Nanobody substitutions against a shikimate kinase

The target was shikimate kinase from Eubacteriales, possibly a single domain of it: MNLKILLIGMPGCGKTSLGKRAAKSLDFSFVDLDEEIEKSQNKSINDIFTENGEEYFRRLETEKLKEFCSVPQNKDIIISTGGGVVKNNINIENAKFLGGYIIFIDRPLNFIMEDVDTSDRPLLKDGADKLISLYSERYELYRDAADYIITNNMSFAEVLKEIINHIKTLSDK

The starting nanobody, numbered sequentially along its chain, was: QVQLVESGGGLVQPGRSLRLSCAASGYIIRFKAMAWYRQAPGKQRELVASITGNDITRYADSVKGRFTISRDNGKNTVYLQMNSLKPEDTAVYYCNVRYRGYWGQGTQVTVSS

Computed backbone of the complex, before any changes:
Amino acid sequence: MNLKILLIGMPGCGKTSLGKRAAKSLDFSFVDLDEEIEKSQNKSINDIFTENGEEYFRRLETEKLKEFCSVPQNKDIIISTGGGVVKNNINIENAKFLGGYIIFIDRPLNFIMEDVDTSDRPLLKDGADKLISLYSERYELYRDAADYIITNNMSFAEVLKEIINHIKTLSDK
Amino acid sequence: QVQLVESGGGLVQPGRSLRLSCAASGYIIRFKAMAWYRQAPGKQRELVASITGNDITRYADSVKGRFTISRDNGKNTVYLQMNSLKPEDTAVYYCNVRYRGYWGQGTQVTVSS
Repeated sequence: MNLKILLIGMPGCGKTSLGKRAAKSLDFSFVDLDEEIEKSQNKSINDIFTENGEEYFRRLETEKLKEFCSVPQNKDIIISTGGGVVKNNINIENAKFLGGYIIFIDRPLNFIMEDVDTSDRPLLKDGADKLISLYSERYELYRDAADYIITNNMSFAEVLKEIINHIKTLSDK
Repeated sequence: QVQLVESGGGLVQPGRSLRLSCAASGYIIRFKAMAWYRQAPGKQRELVASITGNDITRYADSVKGRFTISRDNGKNTVYLQMNSLKPEDTAVYYCNVRYRGYWGQGTQVTVSS
């Protein structure tokens, strides 16, 4: 059975950048779930929210996550999820039922706030108060969902090495 | 074949202690998330304690400060130390491998005068 690794965490925690690099190193497939939703709808996440609402986006998120967890892949896969995937517990239940392994990338909030380039992250353009609110809402949800927690408070290379080494242990019987 | 075998349950008086064990075979628990659940008669199964692959623990509010989850990788075994037991802790206790959802058969804990 192929490995299915799901990365969860706050916006700006490094899910996509670390996930892409880990996948390349492990010869795994890589998927960014938000990008796949955008491709399927032929429009941005912002436009989906504006035109169809958040509830519609969350249904697409649930469907697309289930899709990538359901079918045997040719390769092992790393899936970078949106920061809000944990808002609907059904996503976590589906992932675990379908053999998904959940890694929480825990980047301390102060580090995320220092890293912020607000022009590249529309949610982060609302300022520090919004980010604090999201953190308060979601942090315990990430911890509850996780099979493994990686604190991203080190160099990119050190965090990447820990991710890769841990995933390698999952191939054992 | 993955097997989880719980043991250490029994009948005890309130205020006493028990230690539950969950021995795994066919699955190496080192670096894997493990949990204990319990189910009282007529109730839904509830999470009691969990431990991540890197030993970060979490507890239900009702047991926090009284119960401790731990593992011994050399014995491929997870433990639940249950102190200051109360009648409301009476339940069948189940061990669980969070990844892939493997479950044990359960062990009965009864706390009664």

Every structure and binding outcome described here comes from prediction, and nothing was measured in the laboratory.

1. The first candidate carried G53L and T57S, both in the binder's CDR2. Its parent, the starting design, had no reliably predicted position on the target, so neither original residue had contacts that could be assigned. Computed binding went down. The candidate also lacked a dependable pose, leaving no structural explanation for the decline, and the starting design remained the parent.

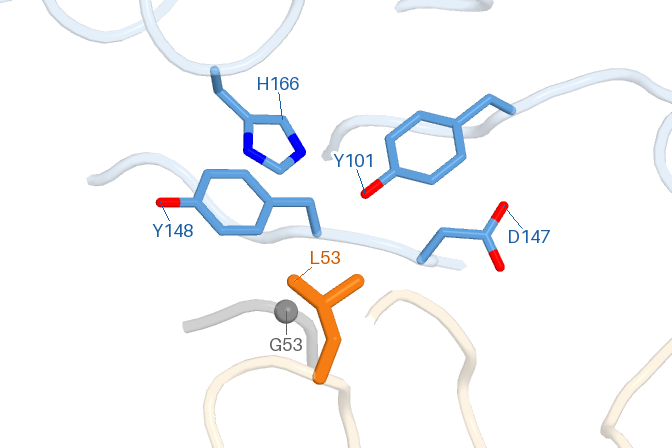
G53L is shown with target Y101, D147, Y148 and H166, with the old side chain gray, the new one orange and target residues blue, as in all the close-ups. The close-ups each come from a single predicted structure, whose polar contacts are dashed; the discussion ignores those that don't recur across predictions.

2. The next candidate combined A33N in CDR1 with R58Q in CDR2, again at positions with no established contacts. Computed binding rose sharply, and this candidate became the parent. The nanobody now had a defined pose. The side chain of N33 hydrogen-bonded to the backbone of target D144 and A146, while its own backbone bonded to target D147. Q58 formed hydrogen bonds with target E140 and D144. The two amides may have helped locate the binder on this acidic patch, but their separate contributions could not be judged.

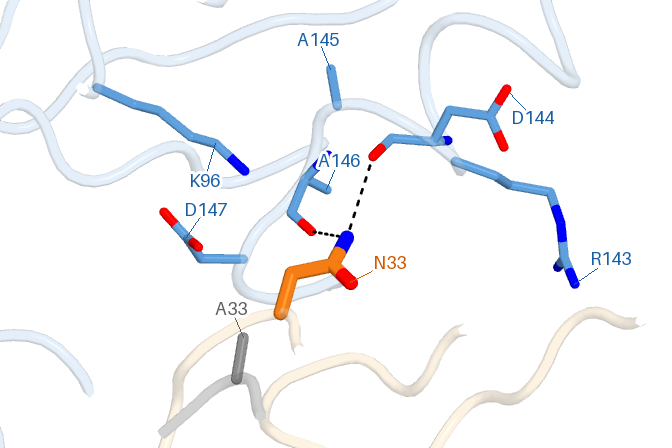
A33N is shown beside target R143, D144, A146 and D147.

3. K32H changed a CDR1 lysine that lay against target Y101, a strand residue. Computed binding went up, and the substitution was kept. Histidine rested on the same tyrosine, and two hydrogen bonds appeared elsewhere, from the backbone of binder T57 to target R143 and from binder Y99 to target N89. A largely neutral ring probably suited the aromatic neighbor better than a flexible, charged chain, particularly with target K173 nearby.

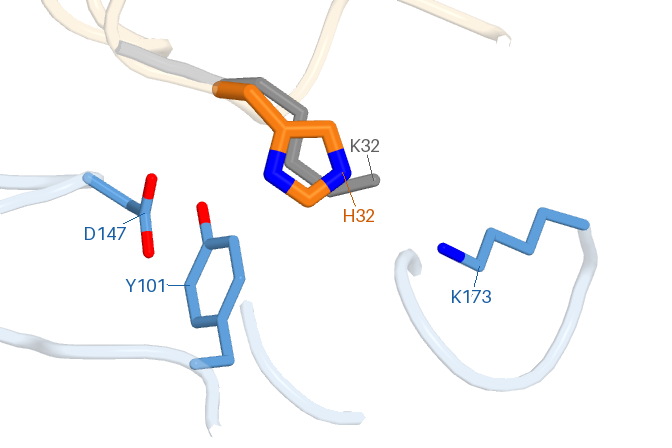
K32H is shown with target Y101, D147 and K173.

4. N33V replaced the CDR1 asparagine that bonded to the backbone of target A146 and, through its own main chain, to target D147. Computed binding fell steeply, and the parent was retained. The candidate could no longer be placed with confidence. Valine branches at its β-carbon, right beside the main chain, and may have crowded a position where the binder had to approach the target loop closely.

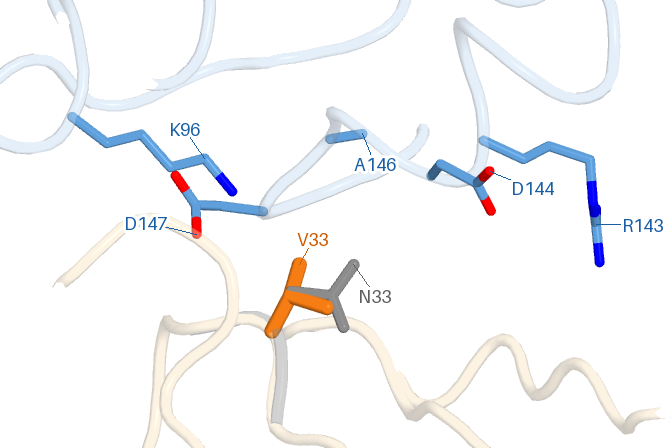
N33V is laid onto the parent's pose near target D144, A146 and D147.

5. Three substitutions came together: R30Y in CDR1, and R98D and R100K in CDR3. In the parent, R30 grazed target T169, and R98 made only light contact with target K96 and D144. R100 was more involved, lying against target K96, bonding to the backbone of target K96 and G100, and forming a salt bridge with target D147. The result was a large drop in computed binding, and the candidate was discarded. No reliable pose remained. Aspartate at 98 could have been repelled by target D144, and lysine at 100 lacks the broad guanidinium group that lets arginine serve several partners, but no single cause was isolated.

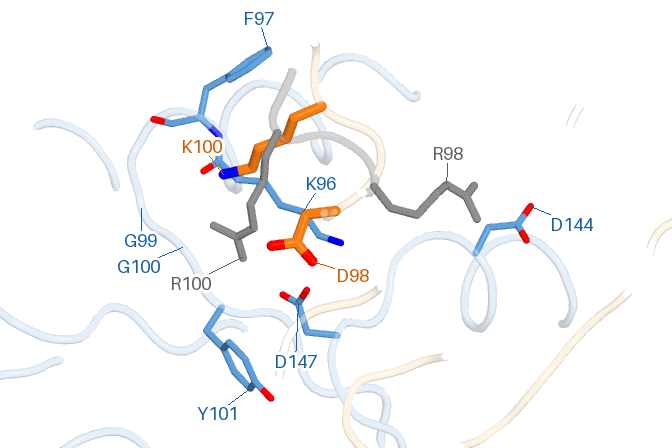
R100K and R98D are laid onto the parent's pose near target K96, G100, D144 and D147.

6. This candidate joined H32L and N33A in CDR1 with Y99G in CDR3. H32 had rested on target Y101, and N33 had bonded to target A146 and D147. Y99 had hydrogen-bonded to target N89 and covered N89, I92, E93 and K96 along one helix. Computed binding was essentially unchanged, so the parent stayed. Leucine still met Y101 and alanine kept the main-chain bond to D147, but glycine only brushed E93 and K96. Binder R98 gained a backbone bond to target K96 and contact with target D144, while the bonds from binder T57 to target R143 and from binder R100 to the K96 backbone disappeared. Gains and losses may have canceled, so the result did not establish that each substitution was harmless.

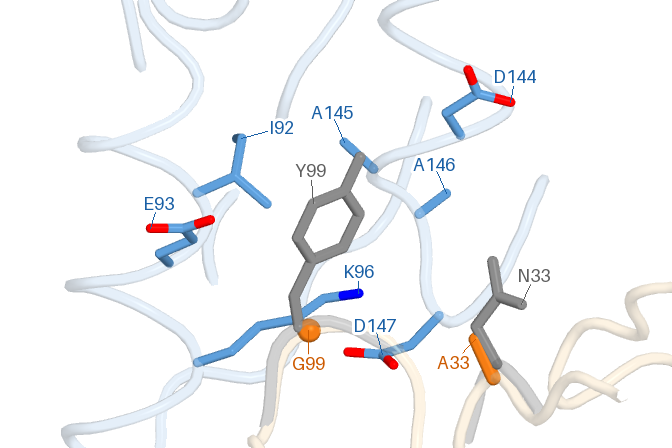
Y99G and N33A are shown with target I92, E93, K96, A146 and D147.

7. Y99I altered only the CDR3 tyrosine that bonded to target N89 and spanned the helix from N89 to K96. Computed binding went down a long way, and tyrosine was kept. Isoleucine touched target E93 and K96 but reached neither N89 nor I92, although binder R98 gained contact with target D144. A branched aliphatic chain was apparently a poor replacement for a long, flat ring with a polar tip. Glycine had given up even more contact in candidate 6, so either its companion substitutions had compensated or isoleucine's shape imposed a cost of its own.

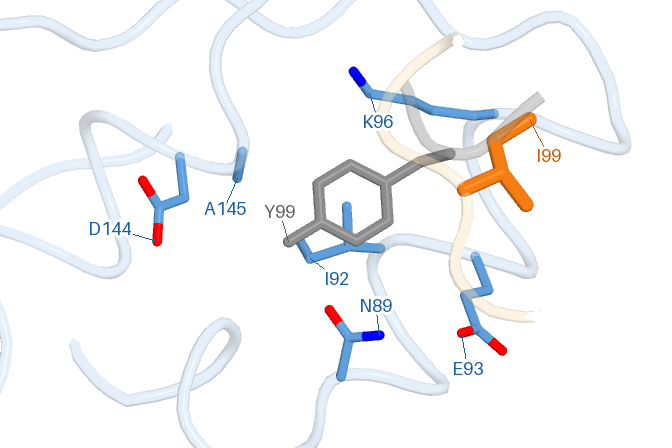
Y99I is shown against target N89, I92, E93 and K96.

8. N33A was then tested alone, removing the CDR1 side chain that bonded to the backbone of target A146. Computed binding increased, making this candidate the new parent. Alanine preserved the main-chain hydrogen bond to target D147, and binder Q58 gained a bond to the backbone of target D144. The asparagine's side-chain bond was therefore dispensable. Taken with the valine result, this suggested that position 33 mainly needed to leave room for a close backbone approach.

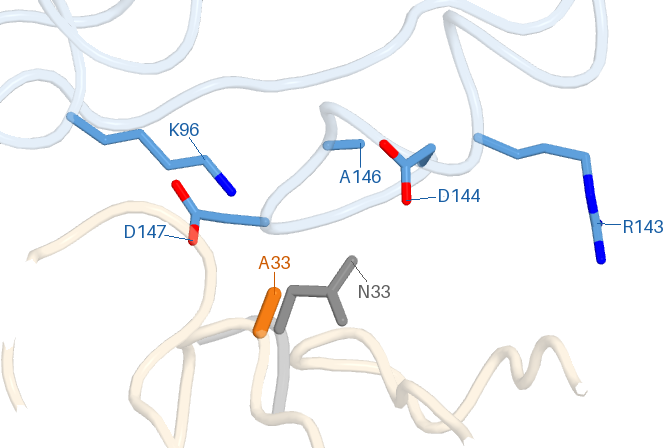
N33A is shown beside target D144, A146 and D147.

9. I56V in CDR2 was paired with Y99R in CDR3. I56 lay against target I149, and Y99, in the current parent, bonded to both N89 and D144 of the target while covering I92, E93 and K96. Computed binding dropped markedly, and neither substitution was carried forward. The prediction gave no trustworthy pose. Valine may have reduced the hydrophobic contact with I149, and arginine would have brought a positive charge close to K96, though the pairing left their shares unknown.

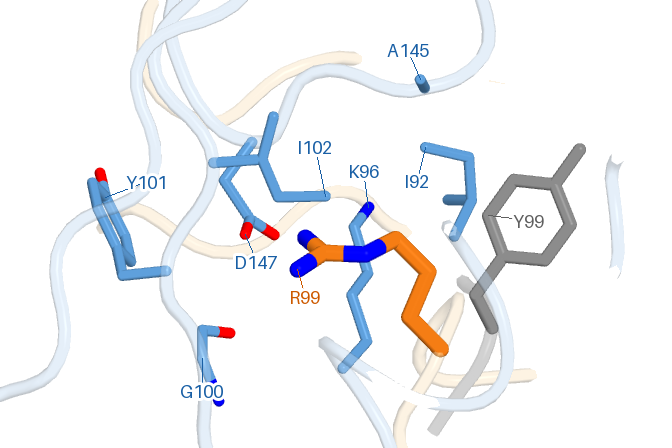
Y99R is laid onto the parent's pose near target I92, K96 and A145.

10. F31Y in CDR1 and G53Y in CDR2 introduced two tyrosines. F31 nestled among target Y101, H166, T169 and L170, with a main-chain hydrogen bond to Y101. G53 shared a backbone-to-backbone bond with target D147. A large fall in computed binding followed, and the parent stood. With no dependable pose to inspect, two explanations remained plausible. The added hydroxyl at 31 may have fitted badly in a largely nonpolar site, or a bulky ring at 53 may have kept the two backbones apart.

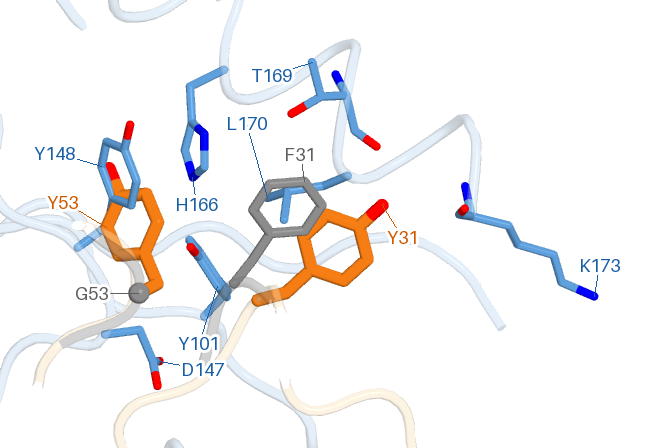
F31Y and G53Y are laid onto the parent's pose among target Y101, D147, H166, T169 and L170.

11. I56T and Y99H changed the CDR2 residue touching target I149 and the CDR3 residue bridging target N89 and D144. Computed binding went down substantially, and the pair was dropped. Threonine still touched I149, but histidine retained only the packing against target I92 and K96. Binder Q58 also lost its bond to the D144 backbone. A shorter ring at 99 and a more polar side chain against I149 could each have contributed.

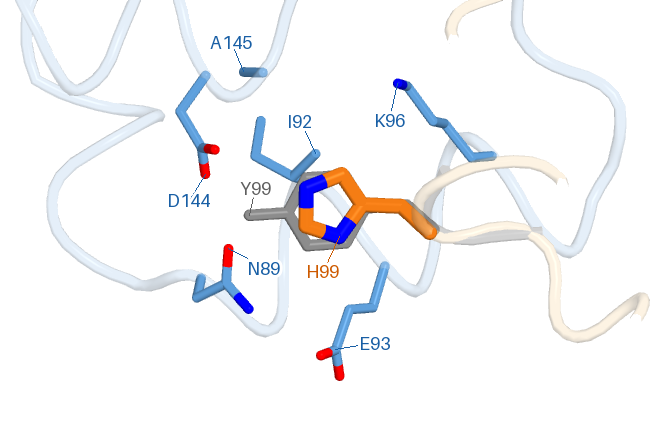
Y99H is shown with target N89, I92, K96 and D144.

12. I28D placed a negative charge at a CDR1 position that had no persistent contact with the target. Computed binding stayed about level, and the parent was unchanged. Aspartate made no lasting contact either. The position probably lay far enough outside the interface to accept very different side chains.

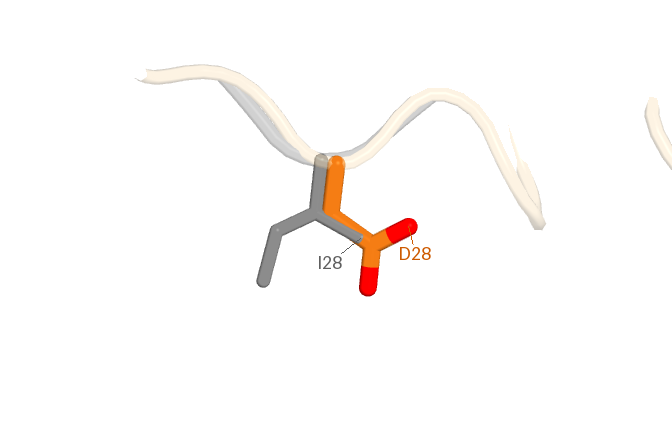
I28D is shown with no target residue close enough to be drawn.

13. Y99H was next made by itself, replacing the tyrosine that bonded to target N89 and D144 and lay along the helix. Computed binding declined, so tyrosine was again retained. Histidine packed against target I92 and K96 and bonded to the D144 backbone, but it lost N89 and E93. The smaller ring seemed to do only part of tyrosine's job. The decline was milder than in candidate 11, suggesting that I56T had added a penalty there.

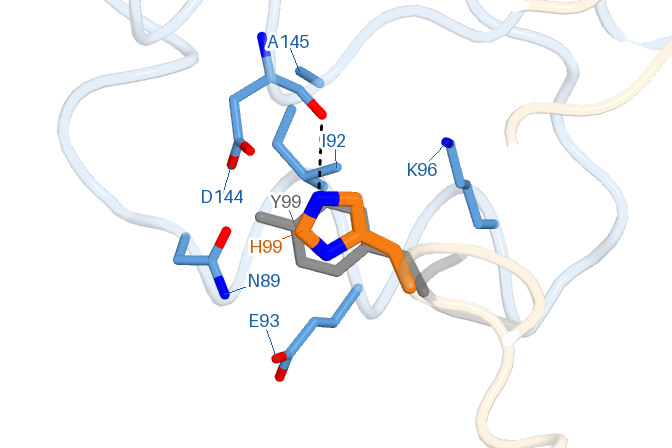
Y99H is shown against target N89, I92, E93, K96 and D144.

14. Y99D put a short acid in place of the same tyrosine, with its helix contacts and its bonds to target N89 and D144. Computed binding went far down, and the candidate was set aside. Aspartate kept contact with target K96 but sat close to the negatively charged target E93, and the backbone bond from binder T57 to target R143 was lost. Charge repulsion probably compounded the loss of the ring.

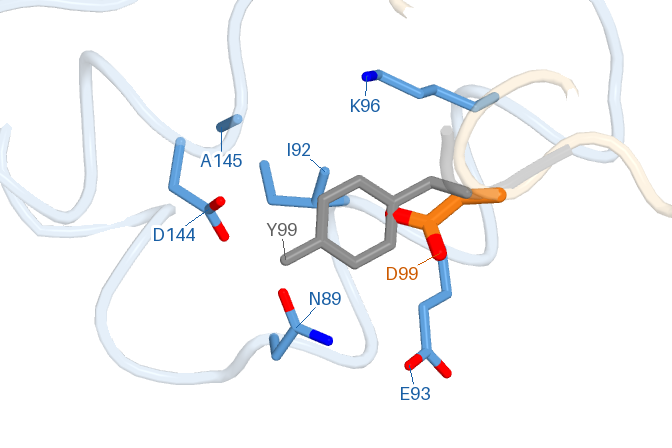
Y99D is shown with target N89, E93, K96 and D144.

15. This candidate combined N54V in CDR2 with R98K and R100K in CDR3. N54 lay against target Y148 and bonded to the backbone of target I149. R98 formed a salt bridge with target D144, while R100 paired with target D147 and bonded to the backbone of target K96 and G100. Computed binding decreased severely, leaving the parent in place. No convincing pose was found. Both positive charges had been conserved, so the loss may have reflected arginine's reach and bonding geometry, valine's inability to make a side-chain hydrogen bond, or both.

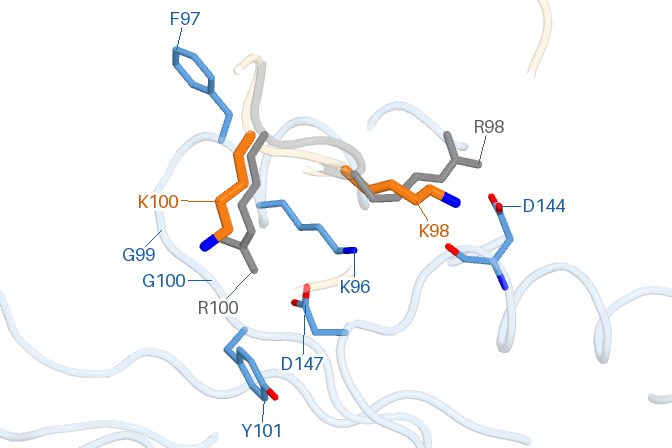
R100K and R98K are laid onto the parent's pose near target K96, G100, D144 and D147.

16. I28D and H32Y in CDR1 were combined with Q58R in CDR2. I28 had no lasting contact, H32 rested on target Y101, and Q58 touched target R143 while bonding to target E140 and the D144 backbone. Computed binding went up, and all three substitutions were kept. Y32 maintained the contact with Y101 and added a hydrogen bond to target K173, which D28 also grazed. R58 formed salt bridges with E140 and D144, although it lay close to the positive R143. Binder F31 exchanged contact with target H166 for K173, and binder R100 lost its bond to the K96 backbone. Since I28D alone had made little difference, the new bonds at 32 and 58 were the likelier sources of the gain, but neither was tested separately.

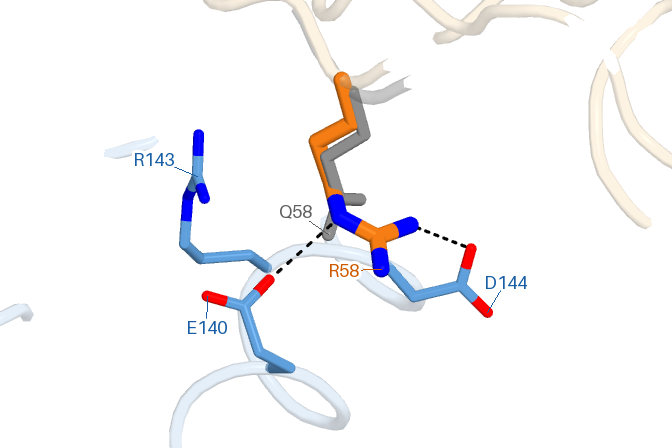
Q58R is shown with target E140, R143 and D144.

Candidate 16 was the best design overall, with a confidently predicted interface and computed binding far above that of the start. Positions 33 and 58 had returned to their original residues, leaving I28D and K32Y as the only net substitutions.

Its sequence was: QVQLVESGGGLVQPGRSLRLSCAASGYDIRFYAMAWYRQAPGKQRELVASITGNDITRYADSVKGRFTISRDNGKNTVYLQMNSLKPEDTAVYYCNVRYRGYWGQGTQVTVSS

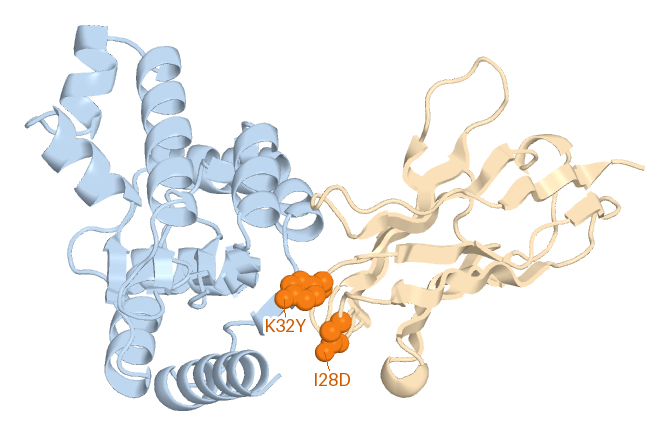
The final complex is shown with the target in pale blue, the binder in pale orange and the side chains that differ from the start as orange spheres.

The predictions favored a binder that closely followed the target's loop and strand from D147 to I149. Binder A33 and G53 made main-chain bonds to D147, N54 bonded to the I149 backbone, and T52 and I56 packed against I149. Aromatic side chains suited the surface around target Y101, with binder F31 extending to T169 and L170 and binder Y32 bonding to K173. Binder Y99 covered the target helix from N89 to K96 and was preferred to every single replacement tried. Arginines at binder positions 58, 98 and 100 paired with the acidic target residues E140, D144 and D147.

The clearest things to avoid, according to the predictions, were β-branched valine at binder position 33 and isoleucine, histidine or aspartate at 99. Bulk at 53, changes to F31, N54 or I56, and replacement of the CDR3 arginines also accompanied lower computed binding, but only in combinations, so those cautions were less certain.